The target is a DUF6630 domain-containing protein from Micrococcales, possibly one domain of it.

Target sequence: MTTSSERTDRTDDWERLCSLLEPDPEVWRSVQRTLDASSLDTDPWAALLDALDESGAIACLDTGDTGDLLVDAVTALPRIARAELATGRDVDLRAVVDVDDLTAAIAAARDVLAAVGLDLLALDEGDGDEECLPLVAVARDDVAEITALVGSLGRRLLPLA

Starting nanobody, numbered sequentially along the chain: QVQLQESGGGLVQAGGSLRLSCAASGTIFRILEMGWYRQAPGKEREFVATINSGGITQYADSVKGRFTISRDNAKNTVYLQMNSLKPEDTAVYYCAVIVRTGYWKAYWGQGTQVTVSS

The predicted pose of the binder on its target:
């Protein structure tokens, strides 16, 4: 049985997780509505994934995709736009475009993003459906905290090569 | 395409005030963040203030209490009210926005000169 103190702590964890994944206020607002509904039929994790997708913060890759599609999807993310604004320079993923194997392409993209303080994480949708691999771009310094928060909420990040 | 139109710069004496405006136009689905940066001669561009889509603001320490950022979402316009201006505020001020047109991208204005005489 969840106490009032535990409920408040879990709400703070969701808010913090949203801010680390995507600080667009619409993301937290959407998850918060699910938490406030107090319905056993609501799933804040699913609300988070939907909110991230609706805000354009997820790069969704199929297993057959290659580096050119990965670059298109990652370049479109808001975290990349924020990094380019902060430095005044484009994030250059051209070396990734010709990498045919998706796992190798993601590893190459992560190497480029690390140089600008970013990383890619894969979120677990939890249904086992292979529709897409949902990638989110985050500050590299936040990866350990994100991983810990996701684990404390009973979820996990998918491993990337 | 997205275009940014800045206005409101000029010459003012120390202690005076100016209000900068920057209107975004074009094919815009949503504006995530709007802000102001500045660059003095011989110096790197520096952050001044931002405001996100929810109205949350951030300011550089050097301008807190003197500058106020606001936005009018109906007009896709950001404002910077600059009070108690100092010669050290002399710079080219750039509007910057993060906009979704189909994907997220950062756009910069051409800049407007603010000169504060002692």
């Amino acid at each position: 049985m969840t106490t009032s103190s535990e409920r408040t702590d879990r709400t703070d964890d969701w808010e913090r997780l949203c801010s680390l994944l995507e600080p667009d206020p619409e993301v937290w607002r959407s998850v918060q509505r699910t938490l406030d509904a107090s319905s056993l039929d609501t799933d804040p994790w699913a609300a988070l994934l939907d909110a991230l997708d609706e805000s354009g913060a997820i790069a969704c890759l199929d297993t057959g995709d290659t580096g050119d599609l990965l670059v298109d999807a990652v370049t479109a993310l808001p975290r990349i736009a924020r990094a380019e604004l902060a430095t005044g320079r484009d994030v250059d993923l051209r070396a990734v475009v010709d990498v045919d194997d998706l796992t190798a392409a993601i590893a190459a993209a992560r190497d480029v993003l690390a140089a600008v303080g970013l990383d890619l994480l894969a979120l677990d949708e939890g249904d086992g459906d292979e529709e897409c691999l949902p990638l989110v771009a985050v500050a590299r310094d936040d990866v350990a905290e994100i991983t810990a928060l996701v684990g404390s909420l009973g979820r996990r990040l998918l491993p990337l090569a | 395409q997205v275009q940014l139109q800045e206005s409101g710069g000029g010459l003012v004496q120390a202690g005076g005030s100016l209000r900068l405006s920057c209107a975004a136009s074009g094919t815009i689905f949503r504006i995530l963040e709007m802000g102001w940066y500045r660059q003095a001669p011989g110096k790197e561009r520096e952050f001044v203030a931002t405001i996100n889509s929810g109205g949350i603001t951030q300011y550089a320490d050097s301008v807190k209490g003197r500058f106020t950022i606001s936005r009018d979402n109906a007009k896709n316009t950001v404002y910077l009210q600059m009070n108690s201006l100092k010669p050290e505020d002399t710079a080219v001020y750039y509007c910057a926005v993060i906009v979704r047109t189909g994907y997220w991208k950062a756009y910069w204005g051409q800049g407007t000169q603010v000169t504060v005489s002692s």

All structures and binding effects described here are predicted by computation, not measured.

What happens when the starting nanobody takes I56T in CDR2 and V99A in CDR3?

Result: The predicted effect is positive, and this candidate becomes the current lead. Neither position steadily touches the target before or after, so contacts do not explain the gain.

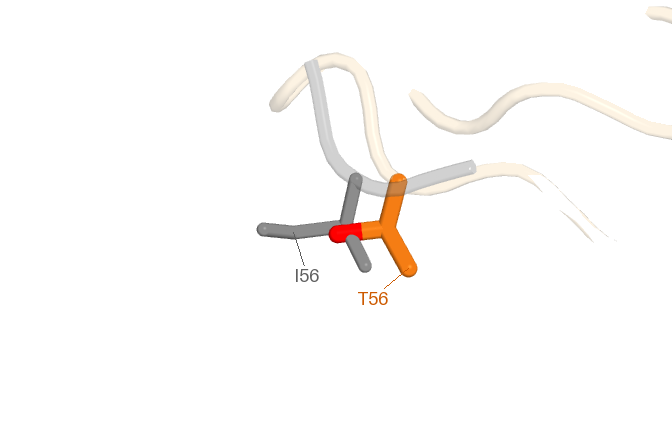
Position 56 in I56T has no target residue close enough to draw; close-ups show old side chains gray, new ones orange and target residues blue. Each close-up shows one of several predicted models, with close polar atoms joined by dashes; the discussion ignores those that don't recur across predictions.

How do L32I in CDR1 and A106L in CDR3 compare with the current lead?

Result: Their predicted effect is strongly positive, and both are kept. Ile32 rests against target Asp24, as leucine did. Leu106 reaches target Glu84 as well as Leu85, plausibly burying more surface than alanine. Binder Glu33 gains contact with Leu85 while Trp108 loses it, and framework Tyr37 gains hydrogen bonds to the target backbone at Leu85 and Ala86.

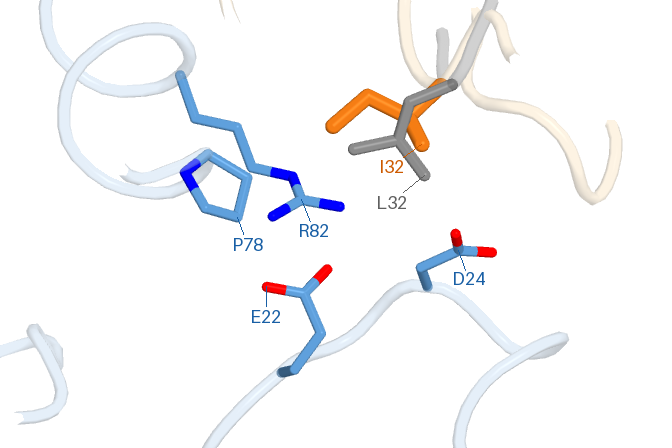
L32I near target Asp24, Pro78 and Arg82.

What do I98Y and L106S, both in CDR3, do?

Result: The predicted effect is strongly negative, and no reliable binding pose emerges. Binder Ile98 normally nestles against target Ala81, Arg82 and Leu85. Tyrosine may crowd that spot, while small, polar serine may leave Leu85 poorly covered.

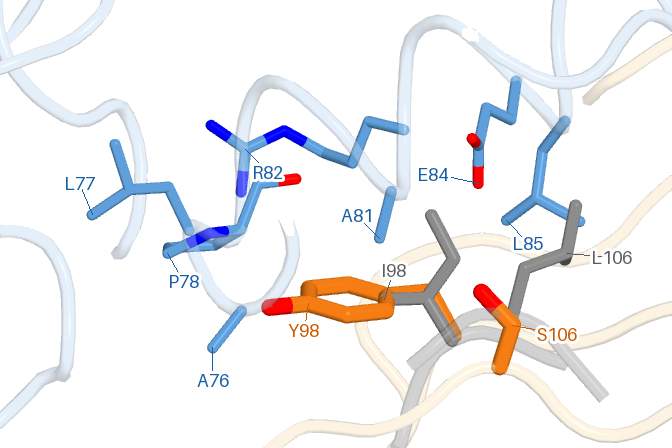
I98Y and L106S beside target Ala81, Arg82, Glu84 and Leu85.

How does the CDR3 pair Y103I and W104M fare?

Result: It has a large negative predicted effect. Binder Trp104 lies against target Gly56, Leu77 and Pro78 and hydrogen-bonds to the backbone of Ser55 and Ala76. Methionine, lacking the broad ring and its NH donor, keeps only Pro78. Ile103 merely grazes Ala76, where tyrosine packed.

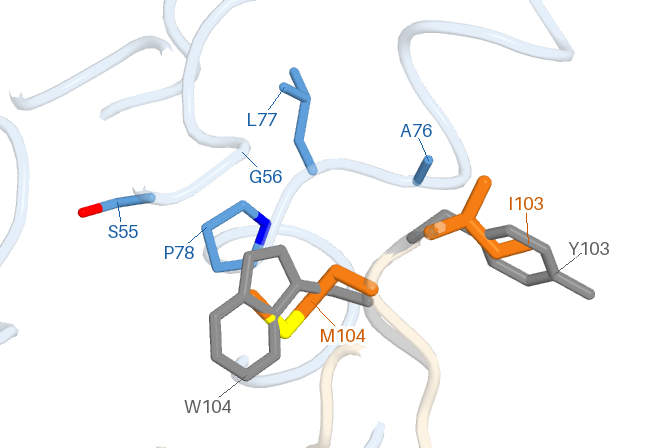
W104M and Y103I with target Ser55, Ala76 and Pro78.

What about E33Q in CDR1 with W104R?

Result: The predicted effect is sharply negative, and the nanobody's placement becomes uncertain. Glutamine lacks the charge for binder Glu33's salt bridge to target Arg82, and arginine is probably a poor match for the largely nonpolar surface under Trp104.

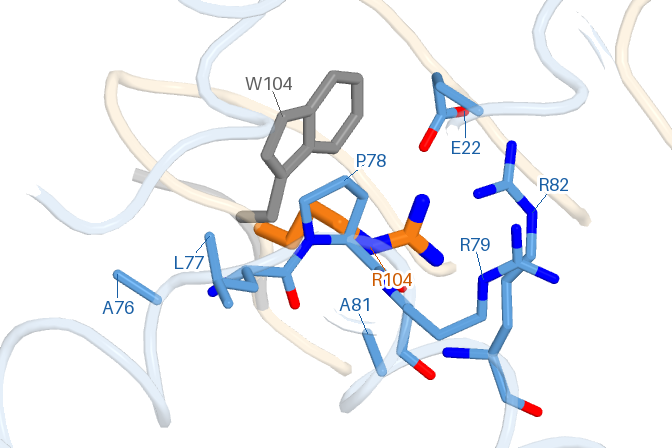
W104R overlaid on the current lead's pose, near target Leu77, Pro78 and Arg79.

What follows from E33N, L106I and the CDR2 replacement S53R?

Result: Together they have a strongly negative predicted effect. Asn33 trades the salt bridge to target Arg82 for a hydrogen bond and leaves Leu85. Arg53 forms salt bridges with target Asp24 and Glu26, and Ile106 adds Ala81, but binder Tyr37, Tyr103 and Trp104 each lose packing. New charge pairs do not guarantee an improvement.

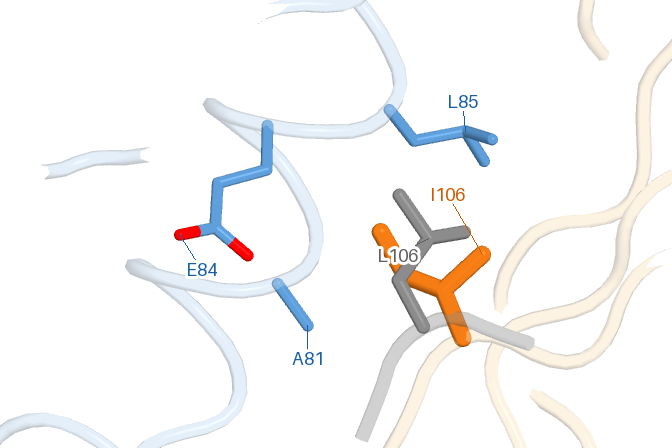
L106I against target Ala81, Glu84 and Leu85.

How does E33Q perform alongside I98D?

Result: The predicted effect is heavily negative, with no dependable pose. Although target Arg82 is nearby, aspartate at 98 would put a charge against nonpolar Ala81 and Leu85, a likely penalty.

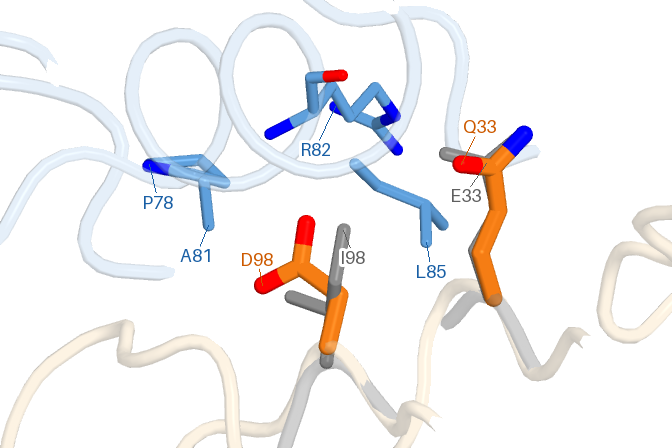
I98D and E33Q superimposed on the current lead's pose, by target Ala81, Arg82 and Leu85.

What is the effect of I98R with W104F?

Result: It is predicted to be strongly negative, and the binding arrangement is unresolved. Arg98 may repel target Arg82. Phe104 stays aromatic but cannot donate a side-chain hydrogen bond to the target's Ser55 backbone.

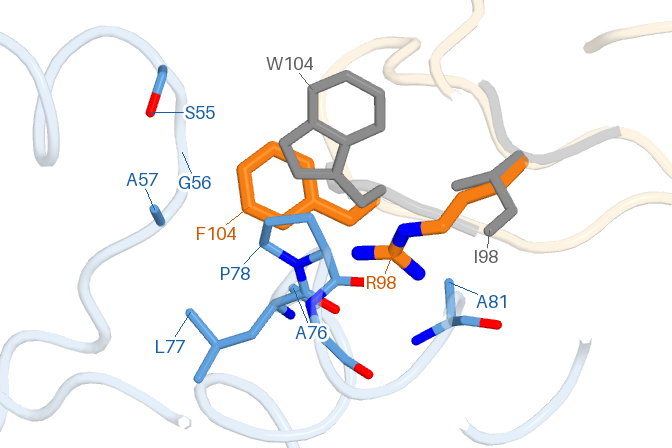
W104F and I98R placed on the current lead's pose, near target Ser55, Pro78 and Ala81.

Where does a candidate with E33M and the CDR3 replacement R100N land?

Result: The predicted effect is about neutral, so the current lead stays. Met33 keeps target Leu85 but gives up the Arg82 salt bridge. Asn100 only brushes target Ser55, losing arginine's hydrogen bond to the Glu54 backbone. Neither polar link appears essential.

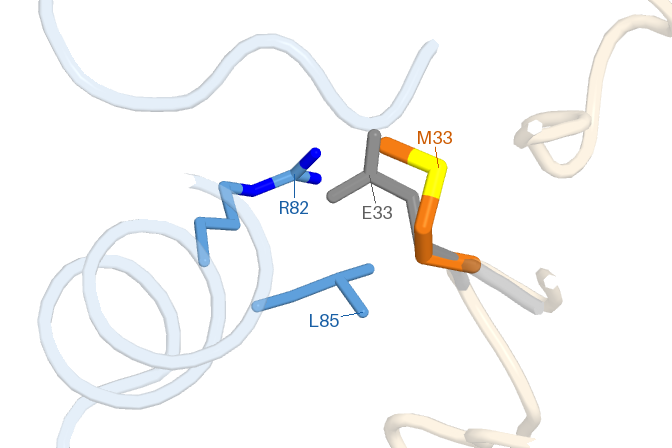
E33M next to target Arg82 and Leu85.

How do K105V and L106K play out in CDR3?

Result: Their predicted effect is strongly negative. Val105 loses a marginal contact with target Ala81. Lys106 retains its packing and forms salt bridges with target Glu84 and Asp90, but the nanobody shifts. Binder Glu33 leaves Leu85, and Tyr37 loses its hydrogen bonds to Leu85 and Ala86, which may outweigh the new bridges.

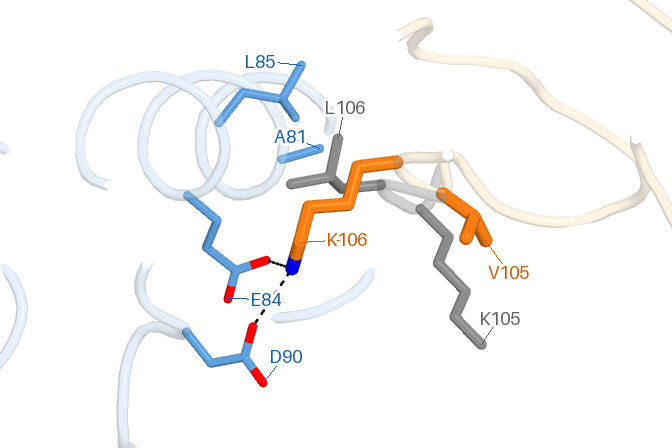
L106K and K105V with target Ala81, Glu84, Leu85 and Asp90.

What comes of pairing I98E with Y103W?

Result: A large negative effect is predicted, and the complex has no trustworthy pose. Glutamate again brings charge to Ile98's mostly nonpolar site, while Trp103 adds bulk where tyrosine met target Ala76.

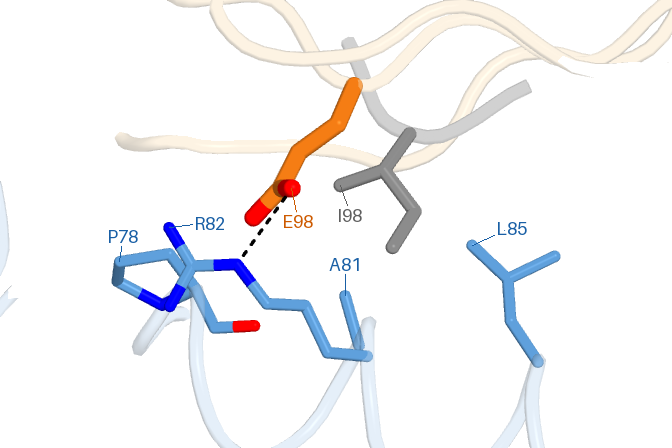
I98E near target Ala81, Arg82 and Leu85.

How does the nanobody respond to R100L and L106Q?

Result: The predicted effect is steeply negative, leaving its position in doubt. Leucine cannot make Arg100's hydrogen bond to target Glu54, but that bond seemed dispensable earlier. Polar glutamine beside target Leu85 may therefore be the greater problem.

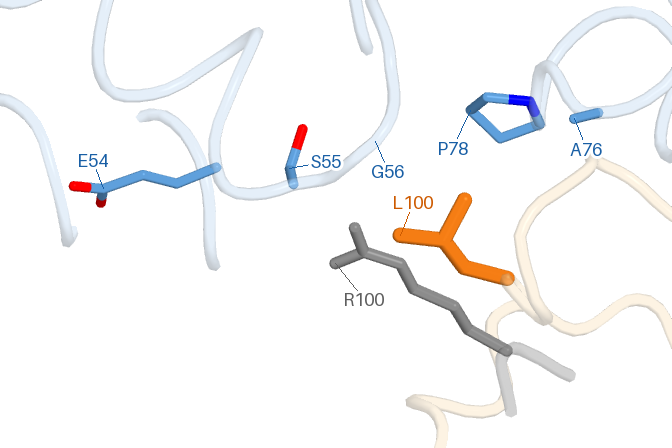
R100L overlaid on the current lead's pose, beside target Glu54, Ser55 and Gly56.

What happens with I98L and R100D?

Result: The predicted effect is strongly negative, and no convincing pose is found. Leucine is hydrophobic like Ile98 but branches differently, which may spoil the fit. Asp100 could also repel target Glu54.

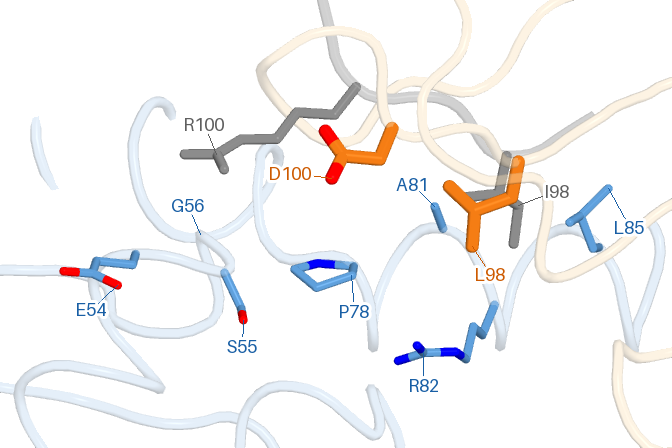
I98L and R100D near target Glu54, Ser55, Arg82 and Leu85.

How do E33Y, I98V and L106F work together?

Result: Their combined predicted effect is very negative, with the docking left uncertain. All three binder positions normally touch target Leu85, so two added rings and a shorter Val98 may disrupt the fit around it.

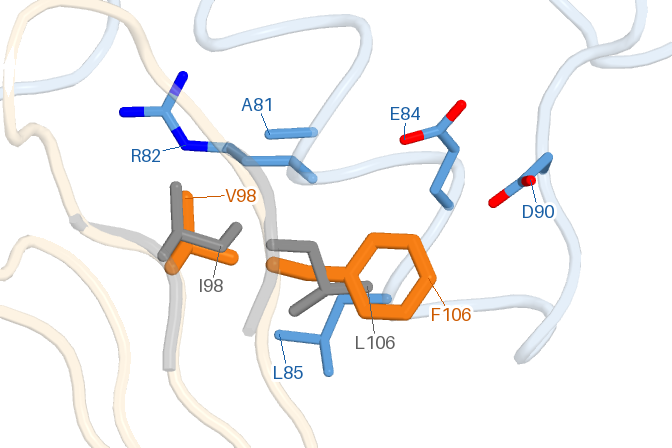
I98V and L106F around target Ala81, Glu84 and Leu85.

What does S53Y do in combination with W104N?

Result: The pair is predicted to have a strongly negative effect and yields no credible pose. Tyrosine adds bulk where binder Ser53 skimmed target Asp24 and Pro25. Asparagine is probably too small and polar to cover Gly56, Leu77 and Pro78 as tryptophan does.

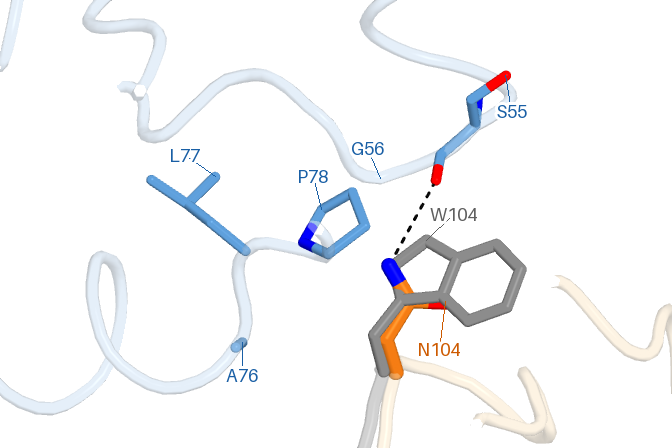
W104N with target Ser55, Gly56, Leu77 and Pro78.

How do E33D, S53T and Y103L compare?

Result: The predicted effect is positive, and this candidate becomes the current lead. Asp33 keeps the salt bridge to target Arg82 and now packs against it instead of Leu85. Thr53 still just skims Asp24 and Pro25, and Leu103 preserves the Ala76 contact. Binder Arg100 gains a hydrogen bond to the Ser55 backbone, while Trp104 loses its Ala76 bond and Leu77 contact. No single replacement can be credited.

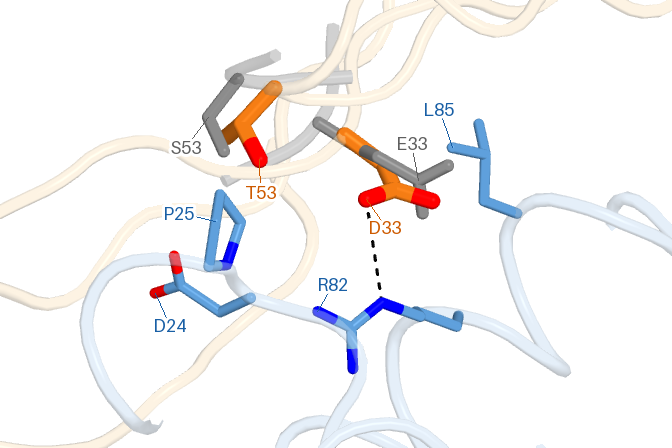
E33D and S53T with target Asp24, Pro25, Arg82 and Leu85.

What do I32L, T53N and L106W bring?

Result: The predicted effect is strongly negative, so they are dropped. Leu32 adds contact with target Pro78, and Asn53 hydrogen-bonds to Asp24 and meets Pro25. Trp106 hydrogen-bonds to Glu84 but lets go of Leu85, and binder Tyr37 loses its bonds to the Ala86 and Gly88 backbone. Weakened packing around Leu85 may outweigh the additions.

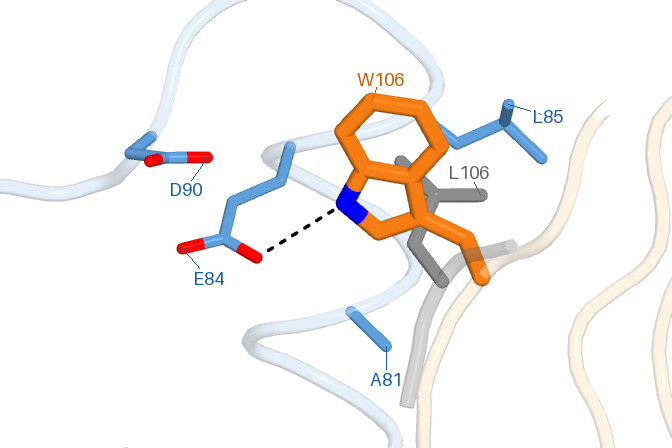
L106W beside target Glu84, Leu85 and Asp90.

The best design overall carries L32I, E33D, S53T, I56T, V99A, Y103L and A106L. It has a confidently modelled interface and a large positive predicted effect relative to the start.

Its sequence: QVQLQESGGGLVQAGGSLRLSCAASGTIFRIIDMGWYRQAPGKEREFVATINTGGTTQYADSVKGRFTISRDNAKNTVYLQMNSLKPEDTAVYYCAVIARTGLWKLYWGQGTQVTVSS

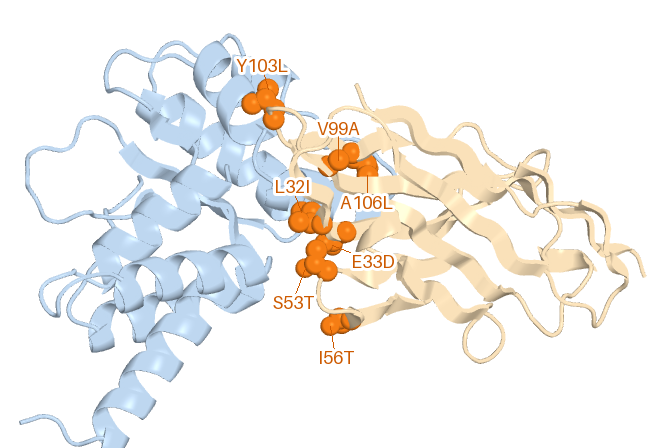
The final complex, with the target pale blue, the binder pale orange and changed side chains as orange spheres.

What does this target want from a binder?

The predictions favor a close, largely hydrophobic fit around target Leu85, supplied by binder Ile98, Leu106, Thr50 and Tyr37, whose hydroxyl can also bond to the neighboring target backbone. A second anchor is binder Trp104, covering target Gly56 and Pro78 and hydrogen-bonding to Ser55. Every candidate that replaces Ile98, Trp104 or Leu106 fares much worse, though always with other replacements, so individual roles remain inferred.

The edges appear more adaptable. Binder position 33 suits an acid facing target Arg82, but accepts methionine. Position 103 takes leucine or tyrosine against Ala76, position 100 arginine or asparagine, and position 53 a small serine or threonine. Binder Arg30 and Ile32 meet target Asp24 through a salt bridge and packing, respectively.

The predictions argue against charge or altered shape at 98, losing the tryptophan at 104, polar or aromatic side chains at 106, and new salt bridges that come at the expense of the central contacts.